# Antibody replacements against ribosomal protein uL22

The target is large ribosomal subunit protein uL22 from Mycoplasma mobile: MESRATVKVQRISARKARLVADLIRYKSANDALSILYNTNKKASALFIKLLNSAVANAINNHGMNNEKLVVEKVLVNEGPTLKRFQPRSQGRAYSIFKRTSHLEIVLKEK

The starting antibody Fv, numbered sequentially along each chain, is: VH: DVQLQESGPSLVKPSQTLSLTCSVTGDSISSRAWSWIRKFPGNRLEYMGYVNSSGNAVYNPSLKSRISITRDTSKNQYYLDLNSVTTEDTATYYCANYAQAYWGQGTLVTVSA VL: DIVLTQSPATLSVTPGNSVSLSCRASQSLQFLVHWYQQKSHESPRLLIKFTDTLASGIPSRFSGSGSGTDFTLSINSVETEDFGMYFCQQVFTQNRTFGGGTKLEIK

Here is the predicted structure of the unmutated complex.
Amino acid sequence: MESRATVKVQRISARKARLVADLIRYKSANDALSILYNTNKKASALFIKLLNSAVANAINNHGMNNEKLVVEKVLVNEGPTLKRFQPRSQGRAYSIFKRTSHLEIVLKEK
Amino acid sequence: DVQLQESGPSLVKPSQTLSLTCSVTGDSISSRAWSWIRKFPGNRLEYMGYVNSSGNAVYNPSLKSRISITRDTSKNQYYLDLNSVTTEDTATYYCANYAQAYWGQGTLVTVSA
Amino acid sequence: DIVLTQSPATLSVTPGNSVSLSCRASQSLQFLVHWYQQKSHESPRLLIKFTDTLASGIPSRFSGSGSGTDFTLSINSVETEDFGMYFCQQVFTQNRTFGGGTKLEIK
Repeated sequence: MESRATVKVQRISARKARLVADLIRYKSANDALSILYNTNKKASALFIKLLNSAVANAINNHGMNNEKLVVEKVLVNEGPTLKRFQPRSQGRAYSIFKRTSHLEIVLKEK
Repeated sequence: DVQLQESGPSLVKPSQTLSLTCSVTGDSISSRAWSWIRKFPGNRLEYMGYVNSSGNAVYNPSLKSRISITRDTSKNQYYLDLNSVTTEDTATYYCANYAQAYWGQGTLVTVSA
Repeated sequence: DIVLTQSPATLSVTPGNSVSLSCRASQSLQFLVHWYQQKSHESPRLLIKFTDTLASGIPSRFSGSGSGTDFTLSINSVETEDFGMYFCQQVFTQNRTFGGGTKLEIK
């Protein structure tokens, strides 16, 4: 029995997100949360929110034991690159590309 | 949409088994977890236990020797059996989904000689 | 076992005023606390799930906050329909213990 949570089009590069994802993969949900709170990265806040959503889904829908939840998967996939134009004093605009990522956590009861 | 309704006796003698049924409409009981909760005189709530989506039950440790929670997915019902009751088991019994967003109306069960 | 201590046991308030109800846990529950309202002769009504998420159909004057061991239910501008019992519940363990309740009554 698995519980999952997904968010799409988050303003973080997949490379940066994967660094944090690697820290929590295969940890208990409680240990993963502790790791994230002690990790000072932009991706940590995103994964805290996502992990809490996955835990709530596990408890709310299936009556899983919170103390037995393990992070089975942490998936980071590249999302669309957002294009923006920014005016400059030289009378020209140029493109700014903002990378995004899709993040997913899968929990399993051990 | 989801509705729960308790049914069973309102009076049970000491040492007998209290048996209640929760009938669920608007959702399949096989896909979710389902709970029994009771309220004693004096406004104290006690979580009794639940049956999860796999059909396994988890019980309040204070009741574990006397309680059974089961289900019948073909009838879309789940059940409470509480053995060896005493007057201290007099309470209003509620069924509820595990998220506790949907509750039955409750049924008062009095344990009296 | 986890103990939830609700305070005060009784809170008298004039309608229109705001109140906060406390729930303290004997160990960290992270964010895994629910809040319920129960009026006389009614079933409990889920108000707040997972510390701060308003349940469906609940007025926005209700809110929840806290983490770890200290949790608060706040009611902004209490209405006469809000009087009754309020319970917190931990959902951190499978035992899902309730607090002893706070009675909110008219002053």

All structures and binding effects here are computed estimates, untested by experiment.

1. Heavy p.Ser53Thr/p.Ser54Trp accompanies light p.Leu32Phe. Heavy Ser53 grazes target Met1 and His62, heavy Ser54 has no stable contact, and light Leu32 rests against target Val55, Ile59 and Asn66. Which way, if any, does predicted binding move? Sharply downward, so the starting design remains the reference. No reliable pose emerges. Phenylalanine may crowd leucine's site, but the heavy replacements could also be responsible.

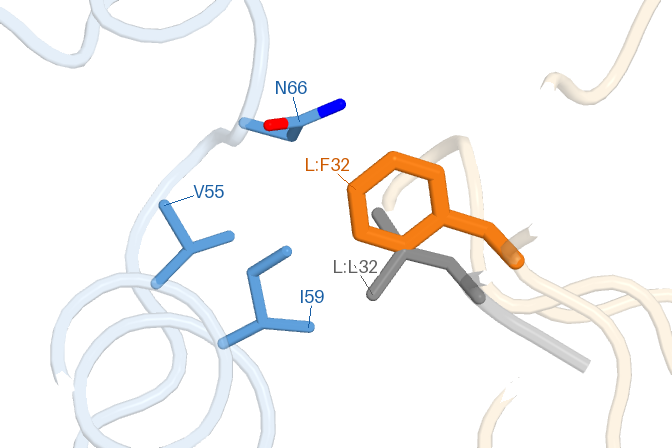
Light p.Leu32Phe beside target Val55, Ile59 and Asn66, with the old side chain gray, the new orange and the target blue. Each close-up shows one of several predicted models, with close polar atoms joined by dashes; some don't hold up in repeat predictions, and the text doesn't count them.

2. Heavy p.Ser31Ala removes a hydroxyl from a residue that brushes target Asn61. Is this beneficial? No, it is predicted to be inconsequential, and the reference stays. Alanine brushes Asn61 too, so the hydroxyl probably contributes little.

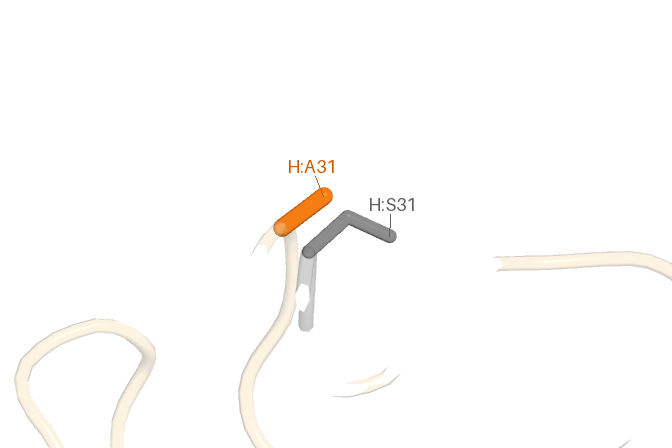
Heavy p.Ser31Ala, with no target residue near enough to draw.

3. Heavy p.Ala33Leu enlarges a side chain that only just reaches target Gly63. Would it disrupt binding? No, it enhances predicted binding, and this mutant becomes the reference. Leucine lies against target His62 and Gly63, plausibly filling space that alanine leaves empty. Light Phe92 also gains contact with target Glu67, and light Gln94 hydrogen-bonds to the target's Gly63 backbone.

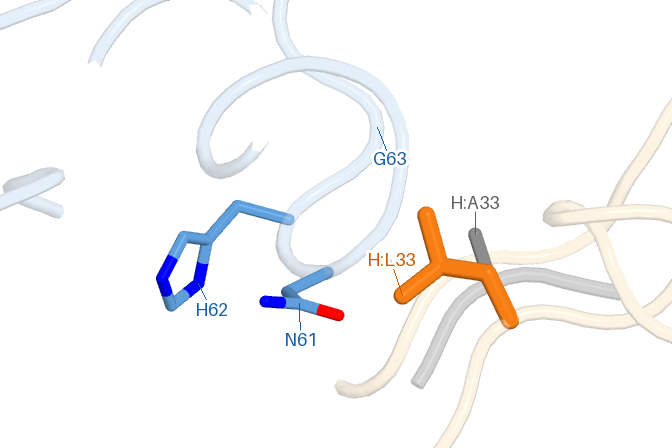
Heavy p.Ala33Leu beside target Asn61, His62 and Gly63.

4. Heavy p.Leu33Tyr puts a ring where leucine meets target His62 and Gly63. Does it weaken or strengthen the grip? It greatly weakens the modeled grip and is discarded. The mutant has no dependable pose; the space that accepts leucine may be too tight for a long, rigid ring.

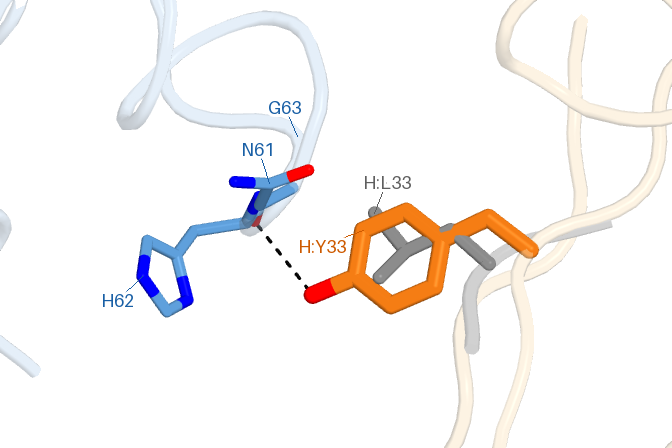
Heavy p.Leu33Tyr beside target Asn61, His62 and Gly63.

5. Light p.Gln30Leu/p.Gln94Leu removes two amides. Light Gln30 hydrogen-bonds to target Asn30, while light Gln94 lies against target Asn65 and bonds to it and the Gly63 backbone. Where does predicted binding go? It stays put, as does the reference. Light Leu30 contacts target Leu33 and light Leu94 contacts Asn65, while heavy Leu33 loses its packing on target His62. Nonpolar contact may offset the missing hydrogen bonds.

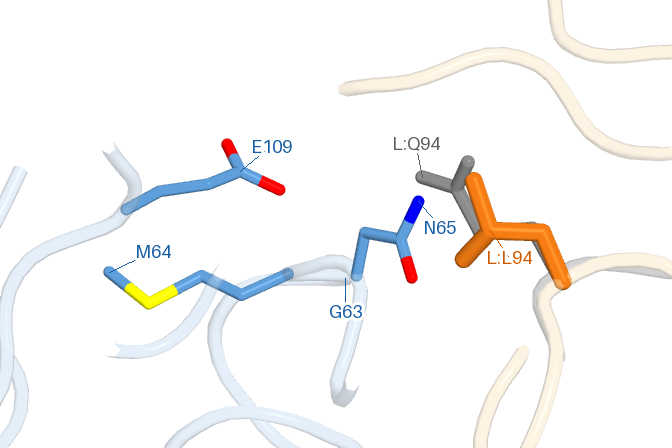
Light p.Gln94Leu beside target Gly63, Met64, Asn65 and Glu109.

6. Light p.Phe31Tyr/p.Leu32Ile alters neighbors: Phe31 covers target Asn52 and Val55, and Leu32 covers target Val55, Ile59 and Asn66. Does engagement benefit? No, the pair is predicted to be highly detrimental and is dropped. No trustworthy pose is found. An added hydroxyl or a shifted branch point could spoil a close fit on this helical surface, though their effects cannot be separated.

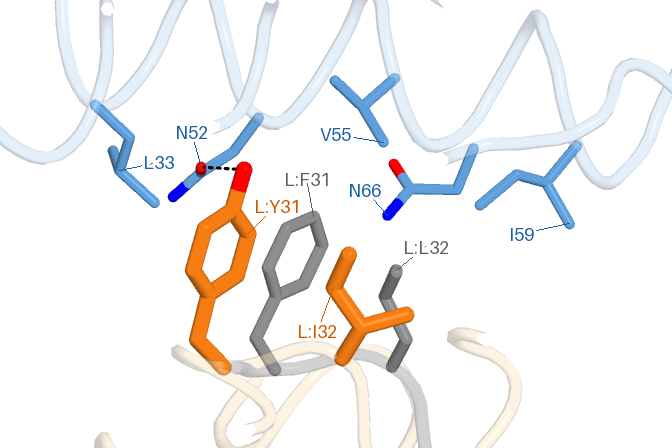
Light p.Phe31Tyr/p.Leu32Ile beside target Leu33, Asn52, Val55, Ile59 and Asn66.

7. Light p.Gln94Arg brings positive charge to the residue that bonds to target Gly63 and Asn65. Is binding disrupted? No, it looks undisturbed in the model, and the reference stands. Arginine loses those bonds but still leans on Asn65, suggesting that the bonds are dispensable.

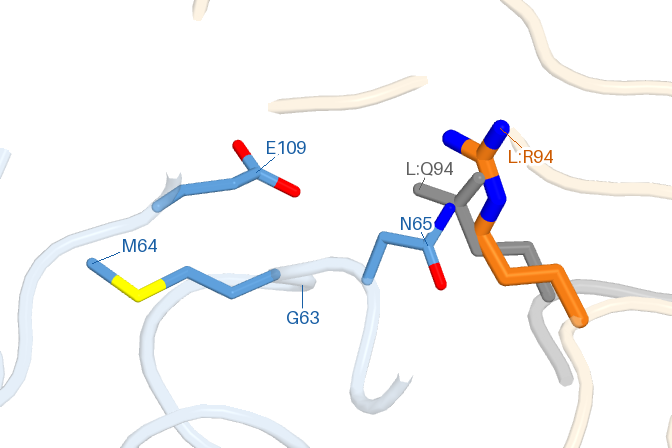
Light p.Gln94Arg beside target Gly63, Met64, Asn65 and Glu109.

8. Heavy p.Tyr50Arg joins light p.Leu32Pro/p.Phe50Trp. Heavy Tyr50 bonds to the target's Gly63 backbone, light Leu32 touches target Val55, Ile59 and Asn66, and light Phe50 touches target Ala56, Ile59 and Asn60. Is the grip weaker or stronger? Far weaker, by prediction, so the reference holds. The pose becomes uncertain. Proline could distort its loop, tryptophan could crowd the helix, or arginine could fail to replace tyrosine's bond.

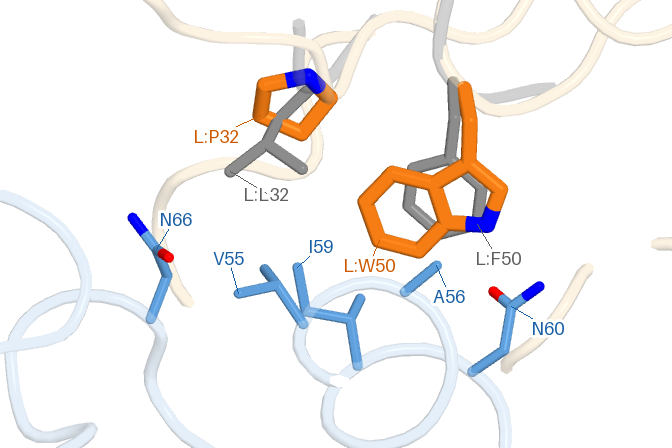
Light p.Leu32Pro/p.Phe50Trp, laid onto the earlier pose, beside target Val55, Ala56, Ile59, Asn60 and Asn66.

9. Light p.Gln94Leu now comes alone, removing the amide that bonds to target Gly63 and Asn65. In what direction does predicted binding shift? In neither, and glutamine stays. Leucine keeps the contact with Asn65, which again appears sufficient.

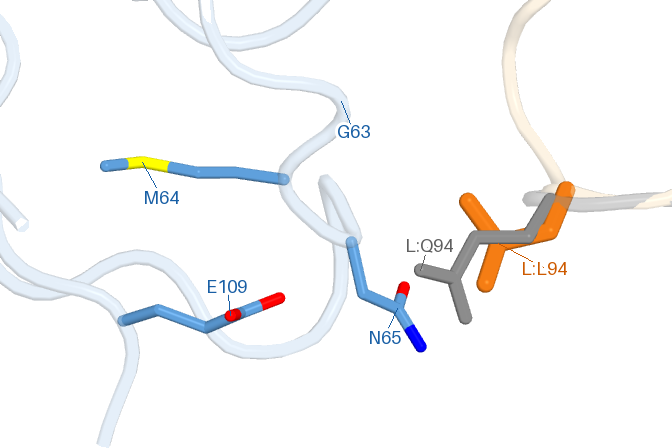
Light p.Gln94Leu beside target Gly63, Met64, Asn65 and Glu109.

10. Heavy p.Ser53Thr comes with light p.Leu32Gly/p.Phe50Leu. Heavy Ser53 has no lasting contact, whereas light Leu32 and Phe50 together cover target Val55, Ala56, Ile59, Asn60 and Asn66. Can this be regarded as beneficial? No, the computed effect is severely detrimental, and the mutant is set aside. It lacks a credible pose, perhaps because smaller side chains leave the hydrophobic patch uncovered. Every mutant altering light Leu32 fares badly, but each carries other replacements.

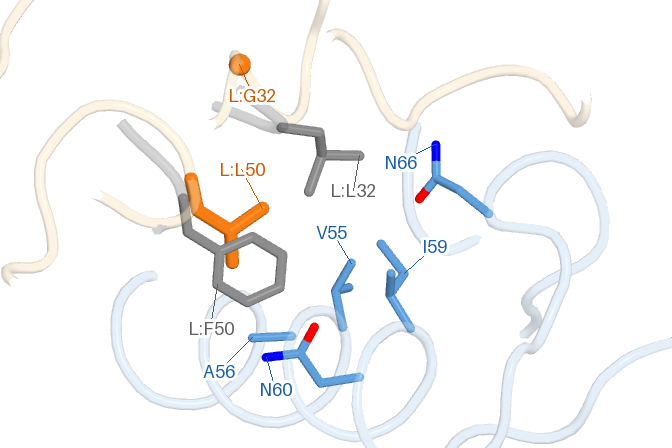
Light p.Leu32Gly/p.Phe50Leu, laid onto the earlier pose, beside target Val55, Ala56, Ile59, Asn60 and Asn66.

11. Light p.Gln30Asn/p.Phe92Tyr shortens the amide bonded to target Asn30 and adds a hydroxyl to the ring against target Glu67. Would this disrupt binding? No, predicted binding is greatly enhanced, making this the reference. Light Asn30 keeps the bond and contacts target Leu33. Light Tyr92 stays against Glu67, bonds to target Asn30 and makes a backbone hydrogen bond with target Asn66. These gains seem to outweigh the loss of heavy Leu33's packing on target His62 and light Gln94's bond to target Gly63, although neither replacement earns the credit alone.

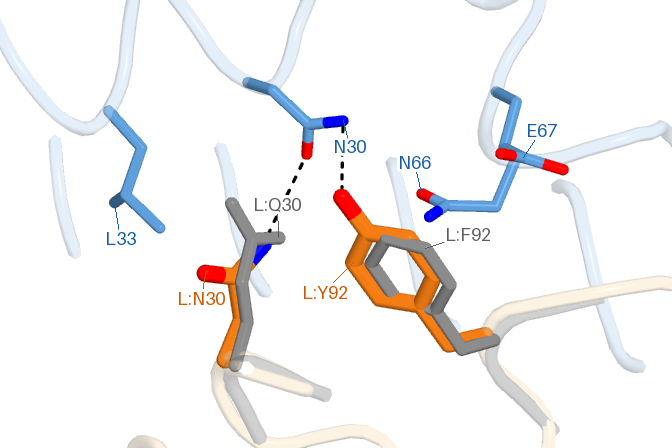
Light p.Gln30Asn/p.Phe92Tyr beside target Asn30, Leu33, Asn66 and Glu67.

12. Light p.Gln94Leu returns in this background, where glutamine both touches and bonds to target Asn65. Does the grip loosen or tighten? Neither; the modeled grip is essentially unchanged, and the reference is retained. Leucine still meets Asn65, so this position seems tolerant in either background.

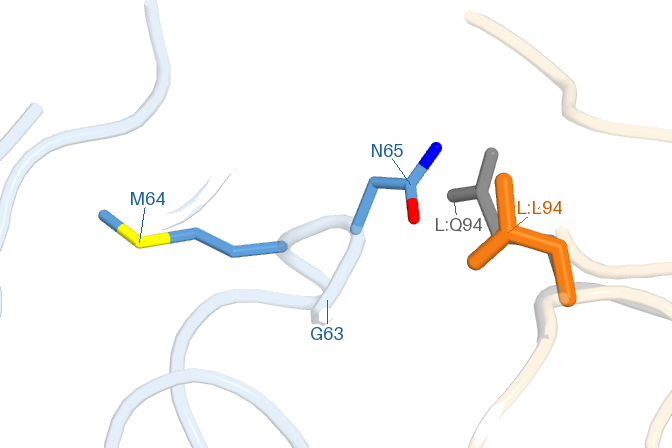
Light p.Gln94Leu beside target Gly63, Met64 and Asn65.

13. Light p.Tyr92His shrinks the ring that engages target Asn30, Asn66 and Glu67. Which way does predicted binding move? Steeply downward, so tyrosine stays. Histidine bonds to Asn66 and touches Glu67 but no longer engages target Asn30, and light Gln94 loses its bond to target Asn65. A smaller, more polar ring may fill this site poorly.

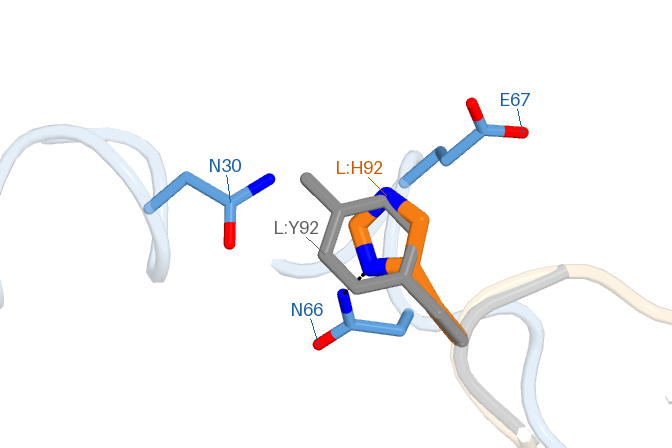
Light p.Tyr92His beside target Asn30, Asn66 and Glu67.

14. Heavy p.Leu33His pairs with light p.Asn30Lys. Heavy Leu33 now only skims target Asn61, His62 and Gly63, while light Asn30 bonds to target Asn30 and touches target Leu33. Is the pair beneficial? No, it is predicted to be very detrimental and is not kept. Histidine lies against His62 and bonds to the His62 and Gly63 backbone, while lysine retains only the contact with target Leu33. Burying polar or charged groups may cost more than the new bonds repay, but the contacts do not identify the cause.

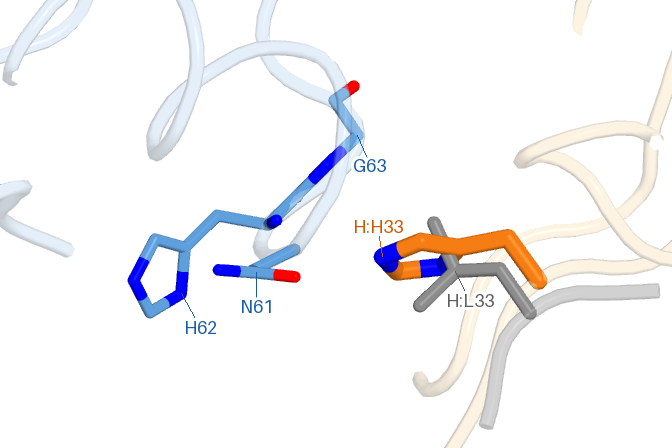
Heavy p.Leu33His beside target Asn61, His62 and Gly63.

15. Heavy p.Ser53Lys/p.Tyr98His combines with light p.Gln94Ile. Heavy Ser53 has no consistent contact, heavy Tyr98 rests on target Ile59 and Gly63, and light Gln94 bonds to target Asn65. Is binding disrupted? No, predicted binding improves, and the mutant becomes the reference. Heavy His98 bonds to the Ile59 backbone, heavy Lys53 grazes target Asn61, and light Ile94 touches Asn65. Light Tyr92 and Thr93 gain packing on target Asn30 and Glu67, respectively. The histidine bond is a plausible contributor, but no mutant isolates it.

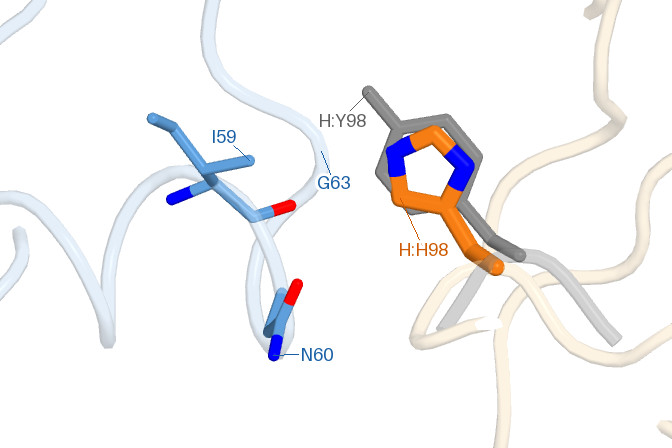
Heavy p.Tyr98His beside target Ile59, Asn60 and Gly63.

16. Light p.Tyr92Phe removes the hydroxyl from a residue that bonds to target Asn30 and Asn66 and packs against target Asn30 and Glu67. Does this weaken or strengthen the grip? Neither, according to the prediction, and tyrosine remains. Phenylalanine loses the Asn30 bond but preserves the packing and the backbone bond with Asn66. Given histidine's result, the six-membered ring probably matters more than the hydroxyl.

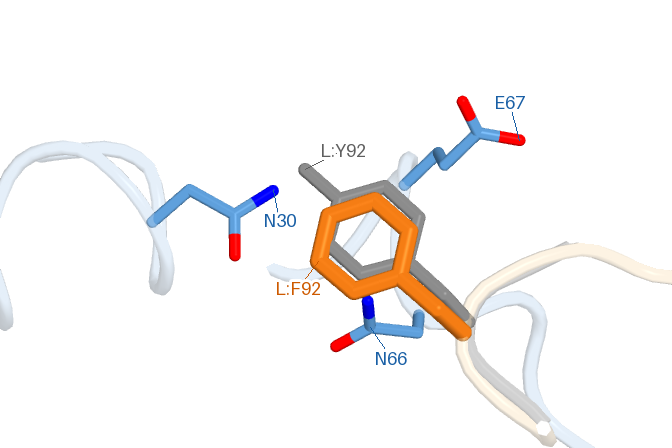
Light p.Tyr92Phe beside target Asn30, Asn66 and Glu67.

The best design is mutant 15, with a confidently modeled interface and far better predicted binding than the start. It carries heavy p.Ala33Leu/p.Ser53Lys/p.Tyr98His and light p.Gln30Asn/p.Phe92Tyr/p.Gln94Ile: VH: DVQLQESGPSLVKPSQTLSLTCSVTGDSISSRLWSWIRKFPGNRLEYMGYVNKSGNAVYNPSLKSRISITRDTSKNQYYLDLNSVTTEDTATYYCANHAQAYWGQGTLVTVSA VL: DIVLTQSPATLSVTPGNSVSLSCRASQSLNFLVHWYQQKSHESPRLLIKFTDTLASGIPSRFSGSGSGTDFTLSINSVETEDFGMYFCQQVYTINRTFGGGTKLEIK

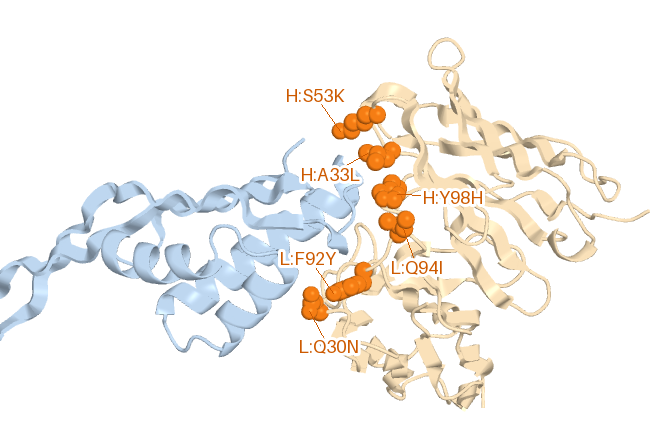
The final complex, with the target pale blue, the binder pale orange and side chains that differ from the start as orange spheres.

The predictions favor keeping light Phe31, Leu32 and Phe50 as a hydrophobic cover over the target helix from Asn52 to Asn60, with heavy Ala99 against Asn60. Heavy Tyr50 and His98 supply hydrogen bonds to the target backbone at Gly63 and Ile59. Near target Asn30, Leu33 and Glu67, the preferred combination is a short amide at light 30 and tyrosine or phenylalanine at light 92. Heavy 33 does best with a medium aliphatic side chain, while light 94 accepts polar, charged or aliphatic ones against target Asn65.

The predictions argue against tyrosine at heavy 33 and histidine at light 92. On evidence from combined replacements only, they also discourage pairing heavy His33 with light Lys30, or reshaping the hydrophobic cover around light Leu32.